# Nanobody design against ThiS

The target was the sulfur carrier protein ThiS from Verrucomicrobiota.

Target sequence: MSDKIHITANGKPYVIAAQATLPEFLDTLGLAPERVVVERNREALTPAETLKATLANGDNLEIVRIVAGG

Starting nanobody, numbered sequentially along the chain: EVQLQASGGGLVQAGGSLRLSCAASGSVLSLEVVAWYRQSPGKERELVAKSIARGTIYADSVKGRFTISNDAAKNTVDLQMNSLKPEDTAVYYCNADAQYEEDDVLYIDDVWGQGTQVTVSS

The predicted pose of the binder on its target:
Amino acid sequence: MSDKIHITANGKPYVIAAQATLPEFLDTLGLAPERVVVERNREALTPAETLKATLANGDNLEIVRIVAGG
Amino acid sequence: EVQLQASGGGLVQAGGSLRLSCAASGSVLSLEVVAWYRQSPGKERELVAKSIARGTIYADSVKGRFTISNDAAKNTVDLQMNSLKPEDTAVYYCNADAQYEEDDVLYIDDVWGQGTQVTVSS
């Protein structure tokens, strides 16, 4: 696998494998997909969309952990 | 460039224990999605244990006998193998997603260690 894509997550640039899924990327950051809210390219994703999303070159992500009240 | 170094294999009698260790070299910020695989002669490589943020997955054949663990301070991943059986004989490979930084860019690469032979005699 020689193909790579360039994305930005929380303001930091990343180089990752092409066709990476969003859940796979979150796993590589130590984040459980069901415990975050993701905004991709200024569009908030639903939980179902987060589990199905595939990342593309140039994607811009804002990832926020869901913090229980306590 | 990040590389993994696996160690701890060897010859052991059935019922014995071994501890495999896998260490990252280079300027690694973190190891994530850490795993151990094994390959026996004539078989395909199979997952033994995998640790992700949600928890740890073990192959059914090793549950209760093997424990994967990591030491974030040393960037190492270990596999404690107890109650070893001849059918555990295999080459064991560690695998992880390694995060590192180069020129202010974060890279996440799928990296593999060299195999380490485990031989369990009866």

All structures and outcomes described here are model predictions, and none was measured in an experiment.

## Trial 1: Y107L

Y107L in CDR3 scored far below the starting design, which remained the template. The binder's Tyr107 had rested against Val15 on a target strand. With leucine there, the model could not place the nanobody reliably, leaving no new contacts to interpret.

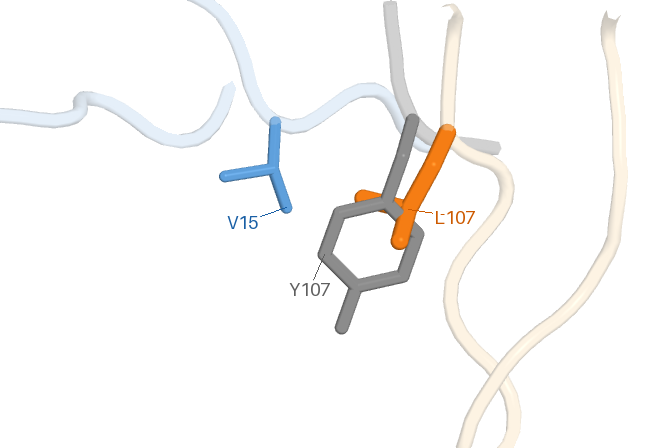
Y107L beside target Val15, with the old side chain gray, the new one orange and target residues blue. Only one of the repeated predictions is pictured each time, with dashes for its possible hydrogen bonds; the discussion ignores those that don't recur across predictions.

## Trial 2: Q99T

Q99T in CDR3 scored far above the template and replaced it. The binder's Gln99 had grazed target Tyr14 and Leu29, while threonine just reached target Thr28. Such faint contacts did not explain the gain, though a shorter, β-branched side chain may have steadied the loop.

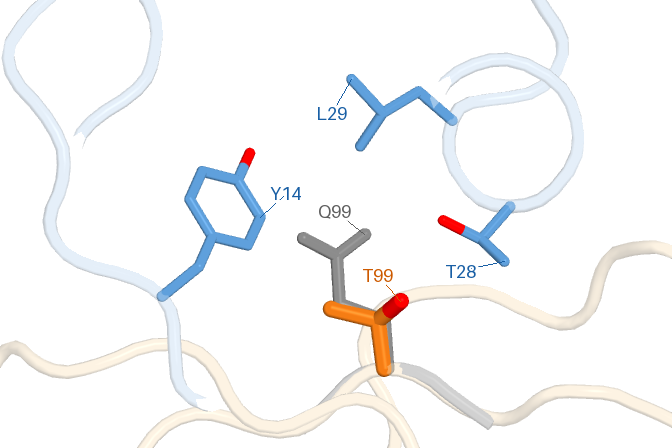
Q99T with target Tyr14, Thr28 and Leu29.

## Trial 3: E32N/D97A

E32N/D97A was more likely to bind, by the model, and became the template. In CDR1, Glu32 had lain against target Thr28, Leu29 and Gly30. Asparagine gave up Leu29 but hydrogen-bonded to the Thr28 backbone. In CDR3, alanine only brushed Thr28, which Asp97 had packed against, and binder Ala53 lost target Leu31.

Removing acidic groups near the end of a target helix, where backbone carbonyls point outward, may have helped, but the trial did not separate the substitutions.

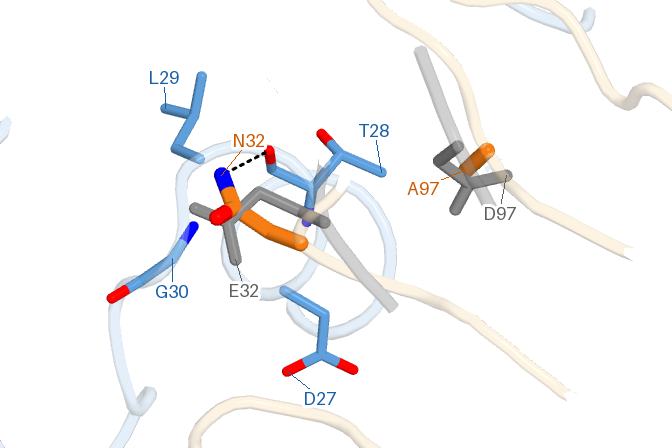
E32N/D97A with target Asp27, Thr28, Leu29 and Gly30.

## Trial 4: N32D/R54G

N32D/R54G scored far below the template and was dropped. Binder Asn32 had hydrogen-bonded to the target's Thr28 backbone, while Arg54 in CDR2 had formed a salt bridge with target Asp27 and covered Ala32 and Pro33. The variant had no dependable pose. Aspartate lacks asparagine's hydrogen-bond donor and glycine cannot form a salt bridge, so either could have been responsible.

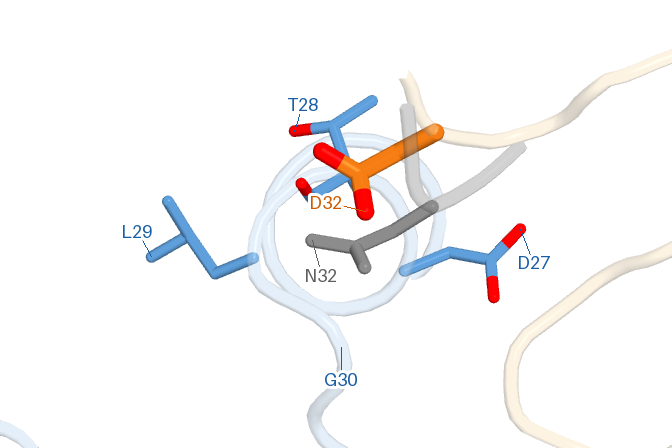
N32D with target Asp27, Thr28, Leu29 and Gly30.

## Trial 5: A53K/Y107N

The model rated A53K/Y107N less likely to bind, so the template stood. In CDR2, lysine extended alanine's contact with target Gly30 to Leu31 and Ala32, but Asn107 scarcely reached target Val15. Binder Ala97 and Val105 gained contacts, and Asn32 lost target Gly30. Weaker cover of Val15 was a possible cost, although the lysine could also have contributed.

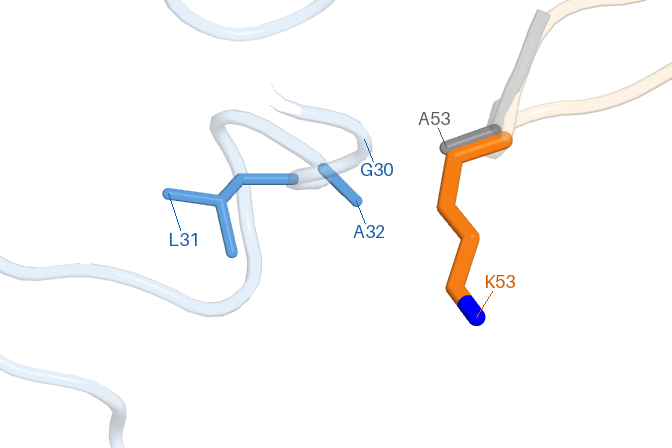
A53K with target Gly30, Leu31 and Ala32.

## Trial 6: D104Y/Y107V

D104Y/Y107V, both in CDR3, scored about level with the template and was not kept. Binder position 104 skimmed target Pro13 before and after, and valine retained little of Tyr107's contact with target Val15. Binder Ala53 gained target Leu31 and Ala32, Ala97 settled against target Thr28, and Asn32 lost target Gly30. The substitutions may each have been neutral, or may have offset one another.

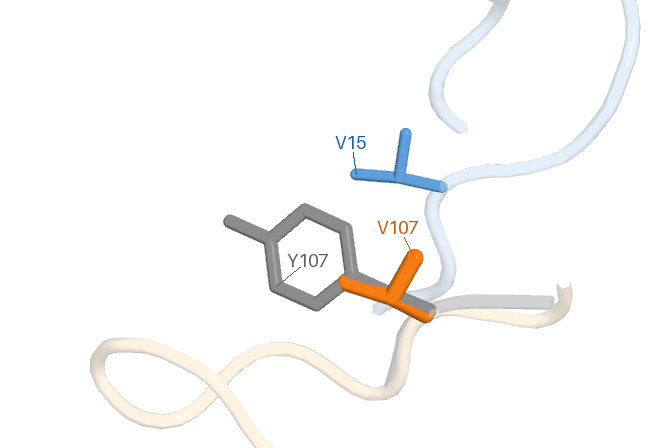
Y107V with target Val15.

## Trial 7: I52T

I52T in CDR2 left the predicted likelihood of binding essentially unchanged, and the template was retained. Threonine sat against target Asp27 as isoleucine had, and binder Ala53 regained target Leu31. Position 52 apparently tolerated a smaller, more polar side chain.

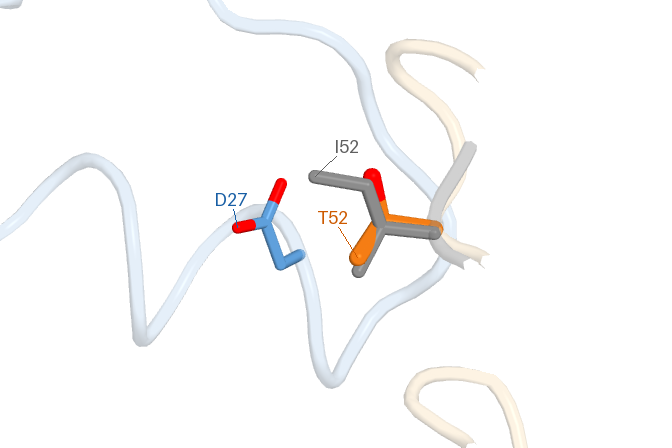
I52T with target Asp27.

## Trial 8: Y107W/D109E

Y107W/D109E scored about the same as the template and was not adopted. Tryptophan preserved the packing on target Val15. Glutamate lost the salt bridge between Asp109 in CDR3 and target Lys4, while binder Val105 picked up target Tyr14 and Val15. Either that salt bridge mattered little or other changes made up for it.

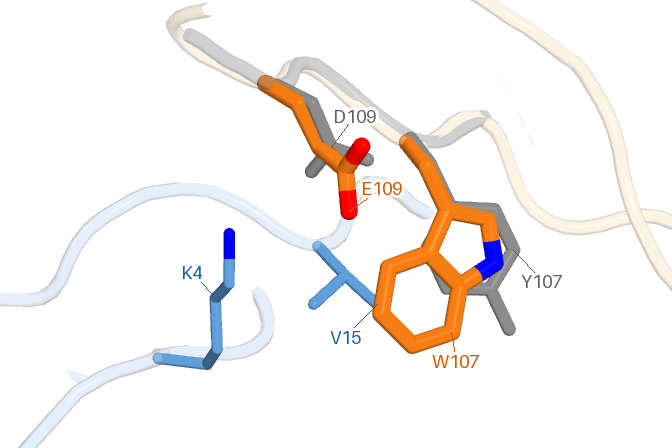
Y107W/D109E with target Lys4 and Val15.

## Trial 9: I108N

I108N in CDR3 scored below the template and was discarded. The binder's Ile108 had nestled among target Tyr14, Ile16, Phe25 and Thr28, between strand and helix. Asparagine kept the backbone hydrogen bond to target Val15 and added a hydrogen bond to Thr28, but lost both aromatic neighbors. The new polar bond evidently did not repay the lost hydrophobic packing.

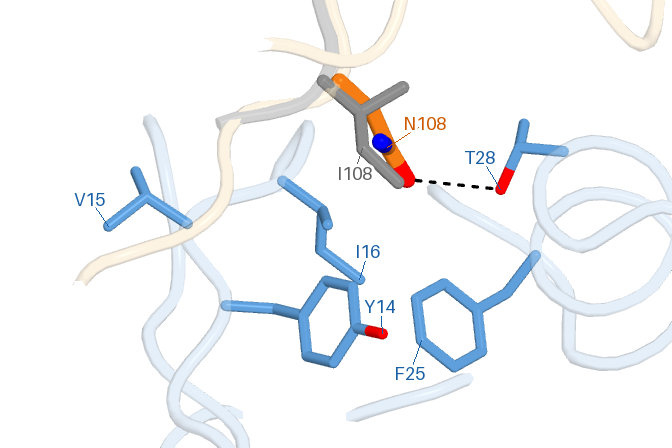
I108N with target Tyr14, Val15, Ile16, Phe25 and Thr28.

## Trial 10: V33N/V105A

V33N/V105A was less likely to bind, by the model, and the template stayed. In CDR1, Asn33 still met target Asp27 and Thr28, and in CDR3, Ala105 still met target Pro13. Binder Ala53 and Ala97 gained contacts, while Asn32 lost target Gly30. Both substitutions reduced nonpolar surface, which may have mattered, but the contacts singled out neither.

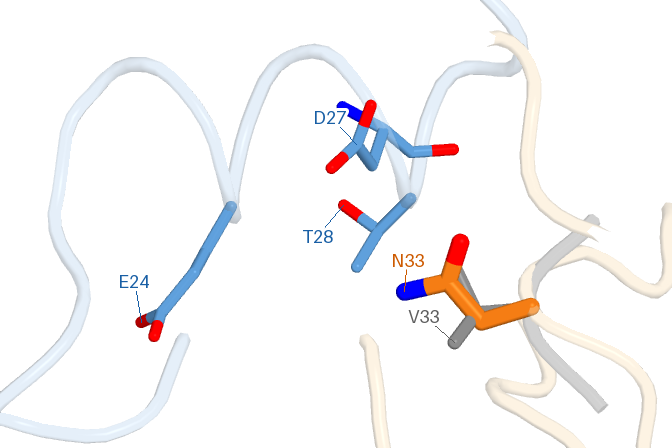
V33N with target Glu24, Asp27 and Thr28.

## Trial 11: V33I/L106I

V33I/L106I also scored below the template and was set aside. Binder Ile33 kept target Asp27 and Thr28. In CDR3, Ile106 kept leucine's packing on target Lys12 and Tyr14 and its backbone hydrogen bonds to Pro13 and Val15. Only binder Asn32's contact with target Gly30 disappeared, as it had without penalty in trial 6, so the contacts left the decline unexplained.

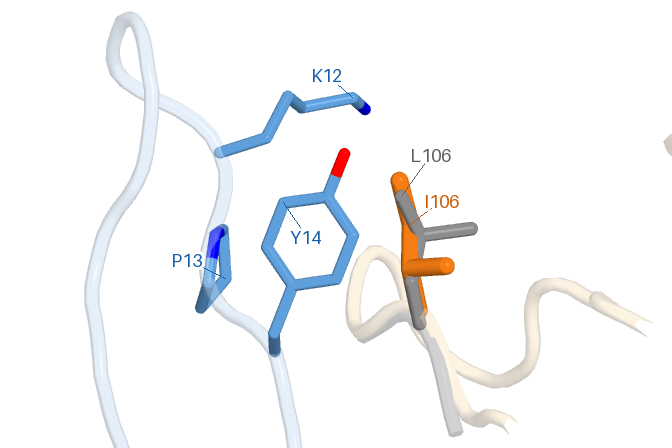
L106I with target Lys12, Pro13 and Tyr14.

## Trial 12: I52Y/D104Y

I52Y/D104Y scored above the template and took its place. Binder Tyr52 lay against target Asp27, as isoleucine had, and Tyr104 remained at the fringe of target Pro13. The shifts at binder Ala53, Ala97 and Asn32 matched those of trial 6, which brought no gain, so they did not account for this one. Tyrosine's broader face may have suited the helix surface, but neither substitution was tested alone.

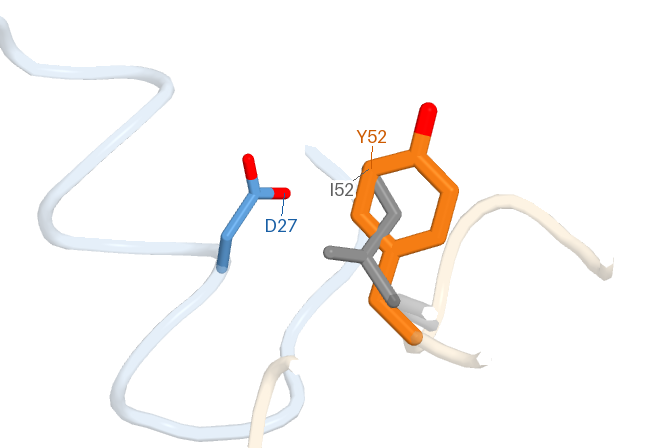
I52Y with target Asp27.

## Trial 13: Y107L

On the new template, Y107L was again far less likely to bind, by the model, and was rejected. This time a pose emerged, in which leucine hardly touched target Val15 and binder Val33 lost target Thr28. An aromatic ring may cover Val15 better, although valine's tolerance alongside D104Y in trial 6 suggested that a ring was not always required.

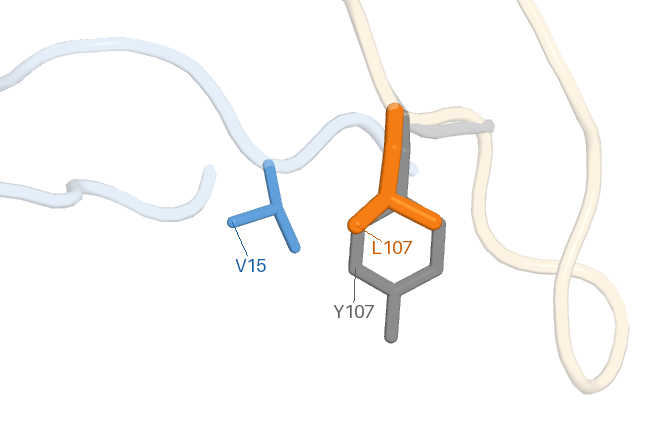
Y107L with target Val15.

## Trial 14: A97D

Restoring the original aspartate with A97D scored far below the template, so alanine stayed. Both residues packed against target Thr28, but with aspartate, binder Val33 lost its own contact there. A larger, charged group probably fitted poorly at this close approach to the helix. The result suggested that D97A had contributed in trial 3.

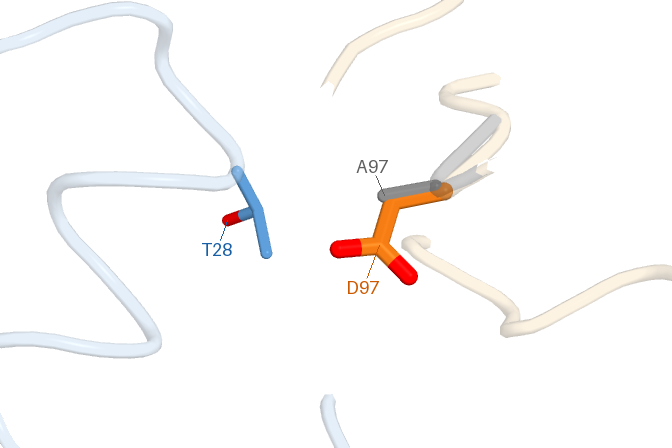
A97D with target Thr28.

## Trial 15: Y107T/I108V

Y107T/I108V fell far below the template and was not carried forward. Binder Thr107 made only marginal contact with target Val15. Val108 kept the backbone hydrogen bond and most of isoleucine's neighbors but no longer reached target Phe25. Binder Val33 lost target Thr28, while Arg54 gained target Glu34. Shrinking both side chains probably loosened the packing, though their shares were unknown.

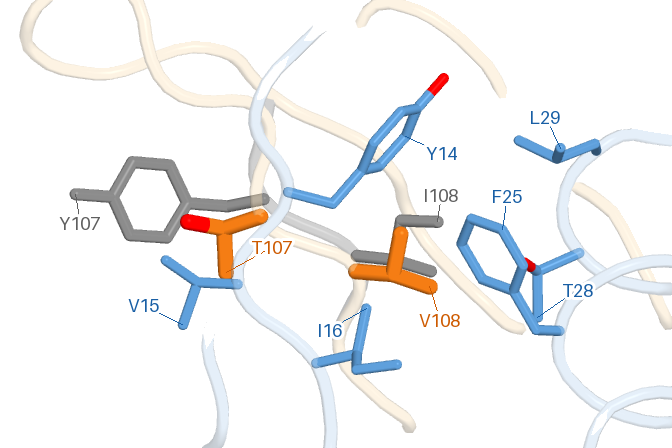
Y107T/I108V with target Tyr14, Val15, Ile16, Phe25, Thr28 and Leu29.

## Trial 16: Y107F/I108G

The model judged Y107F/I108G far less likely to bind, leaving the template in place. No reliable pose was obtained. Phenylalanine retained the ring that had covered target Val15, whereas glycine removed the whole side chain that had reached target Tyr14, Ile16, Phe25 and Thr28. Glycine was the likelier cause, but was not isolated.

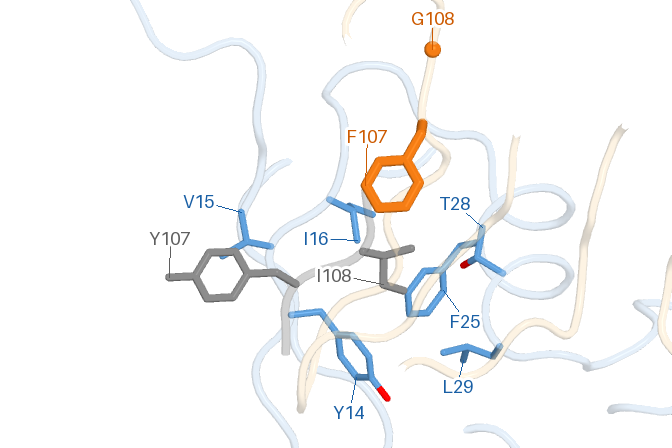
Y107F/I108G laid onto the template's pose, with target Tyr14, Val15, Ile16, Phe25, Thr28 and Leu29.

## Trial 17: R54L

R54L scored far below the template and was dropped. Leucine still packed on target Ala32 and Pro33 and added Glu34, and binder Ala53 gained a backbone hydrogen bond to target Asp27. However, arginine's salt bridge to Asp27 was gone. That charge pairing appeared to matter more than the added contacts, consistent with trial 4.

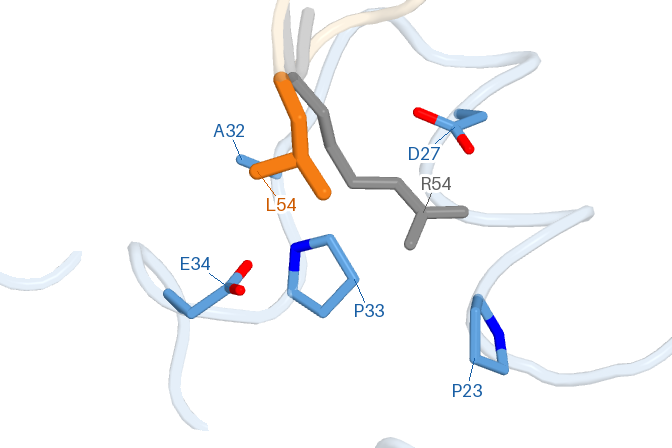
R54L with target Pro23, Asp27, Ala32, Pro33 and Glu34.

## The best design and what ThiS favored

The best design was the template from trial 12, carrying E32N/I52Y/D97A/Q99T/D104Y. It scored far above the starting nanobody, and its predicted interface was confident.

Final sequence: EVQLQASGGGLVQAGGSLRLSCAASGSVLSLNVVAWYRQSPGKERELVAKSYARGTIYADSVKGRFTISNDAAKNTVDLQMNSLKPEDTAVYYCNAAATYEEDYVLYIDDVWGQGTQVTVSS

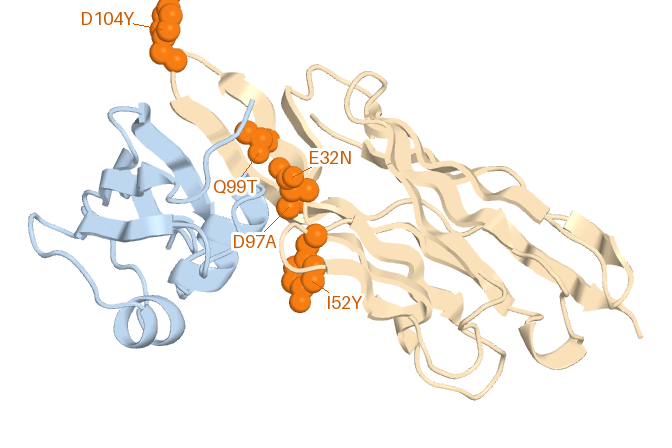
The whole final complex, with the target pale blue, the binder pale orange and side chains that differ from the start as orange spheres.

Along the target strand, the predictions favored a CDR3 paired through the backbones of Leu106 and Ile108 with target Pro13 and Val15. Binder position 108 needed a full hydrophobic side chain reaching target Tyr14, Ile16 and Phe25. Tyrosine was the best-supported choice at 107, with tryptophan and valine tolerated in paired substitutions. The salt bridge from binder Asp109 to target Lys4 seemed less critical.

At the target helix, the predictions favored binder Arg54 opposite Asp27, and small, uncharged residues near Thr28: Ala97, Thr99 and the hydrogen-bonding Asn32. Binder Asn32, Tyr52 and Tyr104 were supported only as parts of pairs.

The clearest things to avoid in the binder were aspartate at 97, leucine at 107, loss of arginine at 54, and a polar or shortened side chain at 108. Paired substitutions also argued for keeping Val33, Val105 and Leu106. Extra contacts alone were a poor guide, since several variants gained them and still scored lower.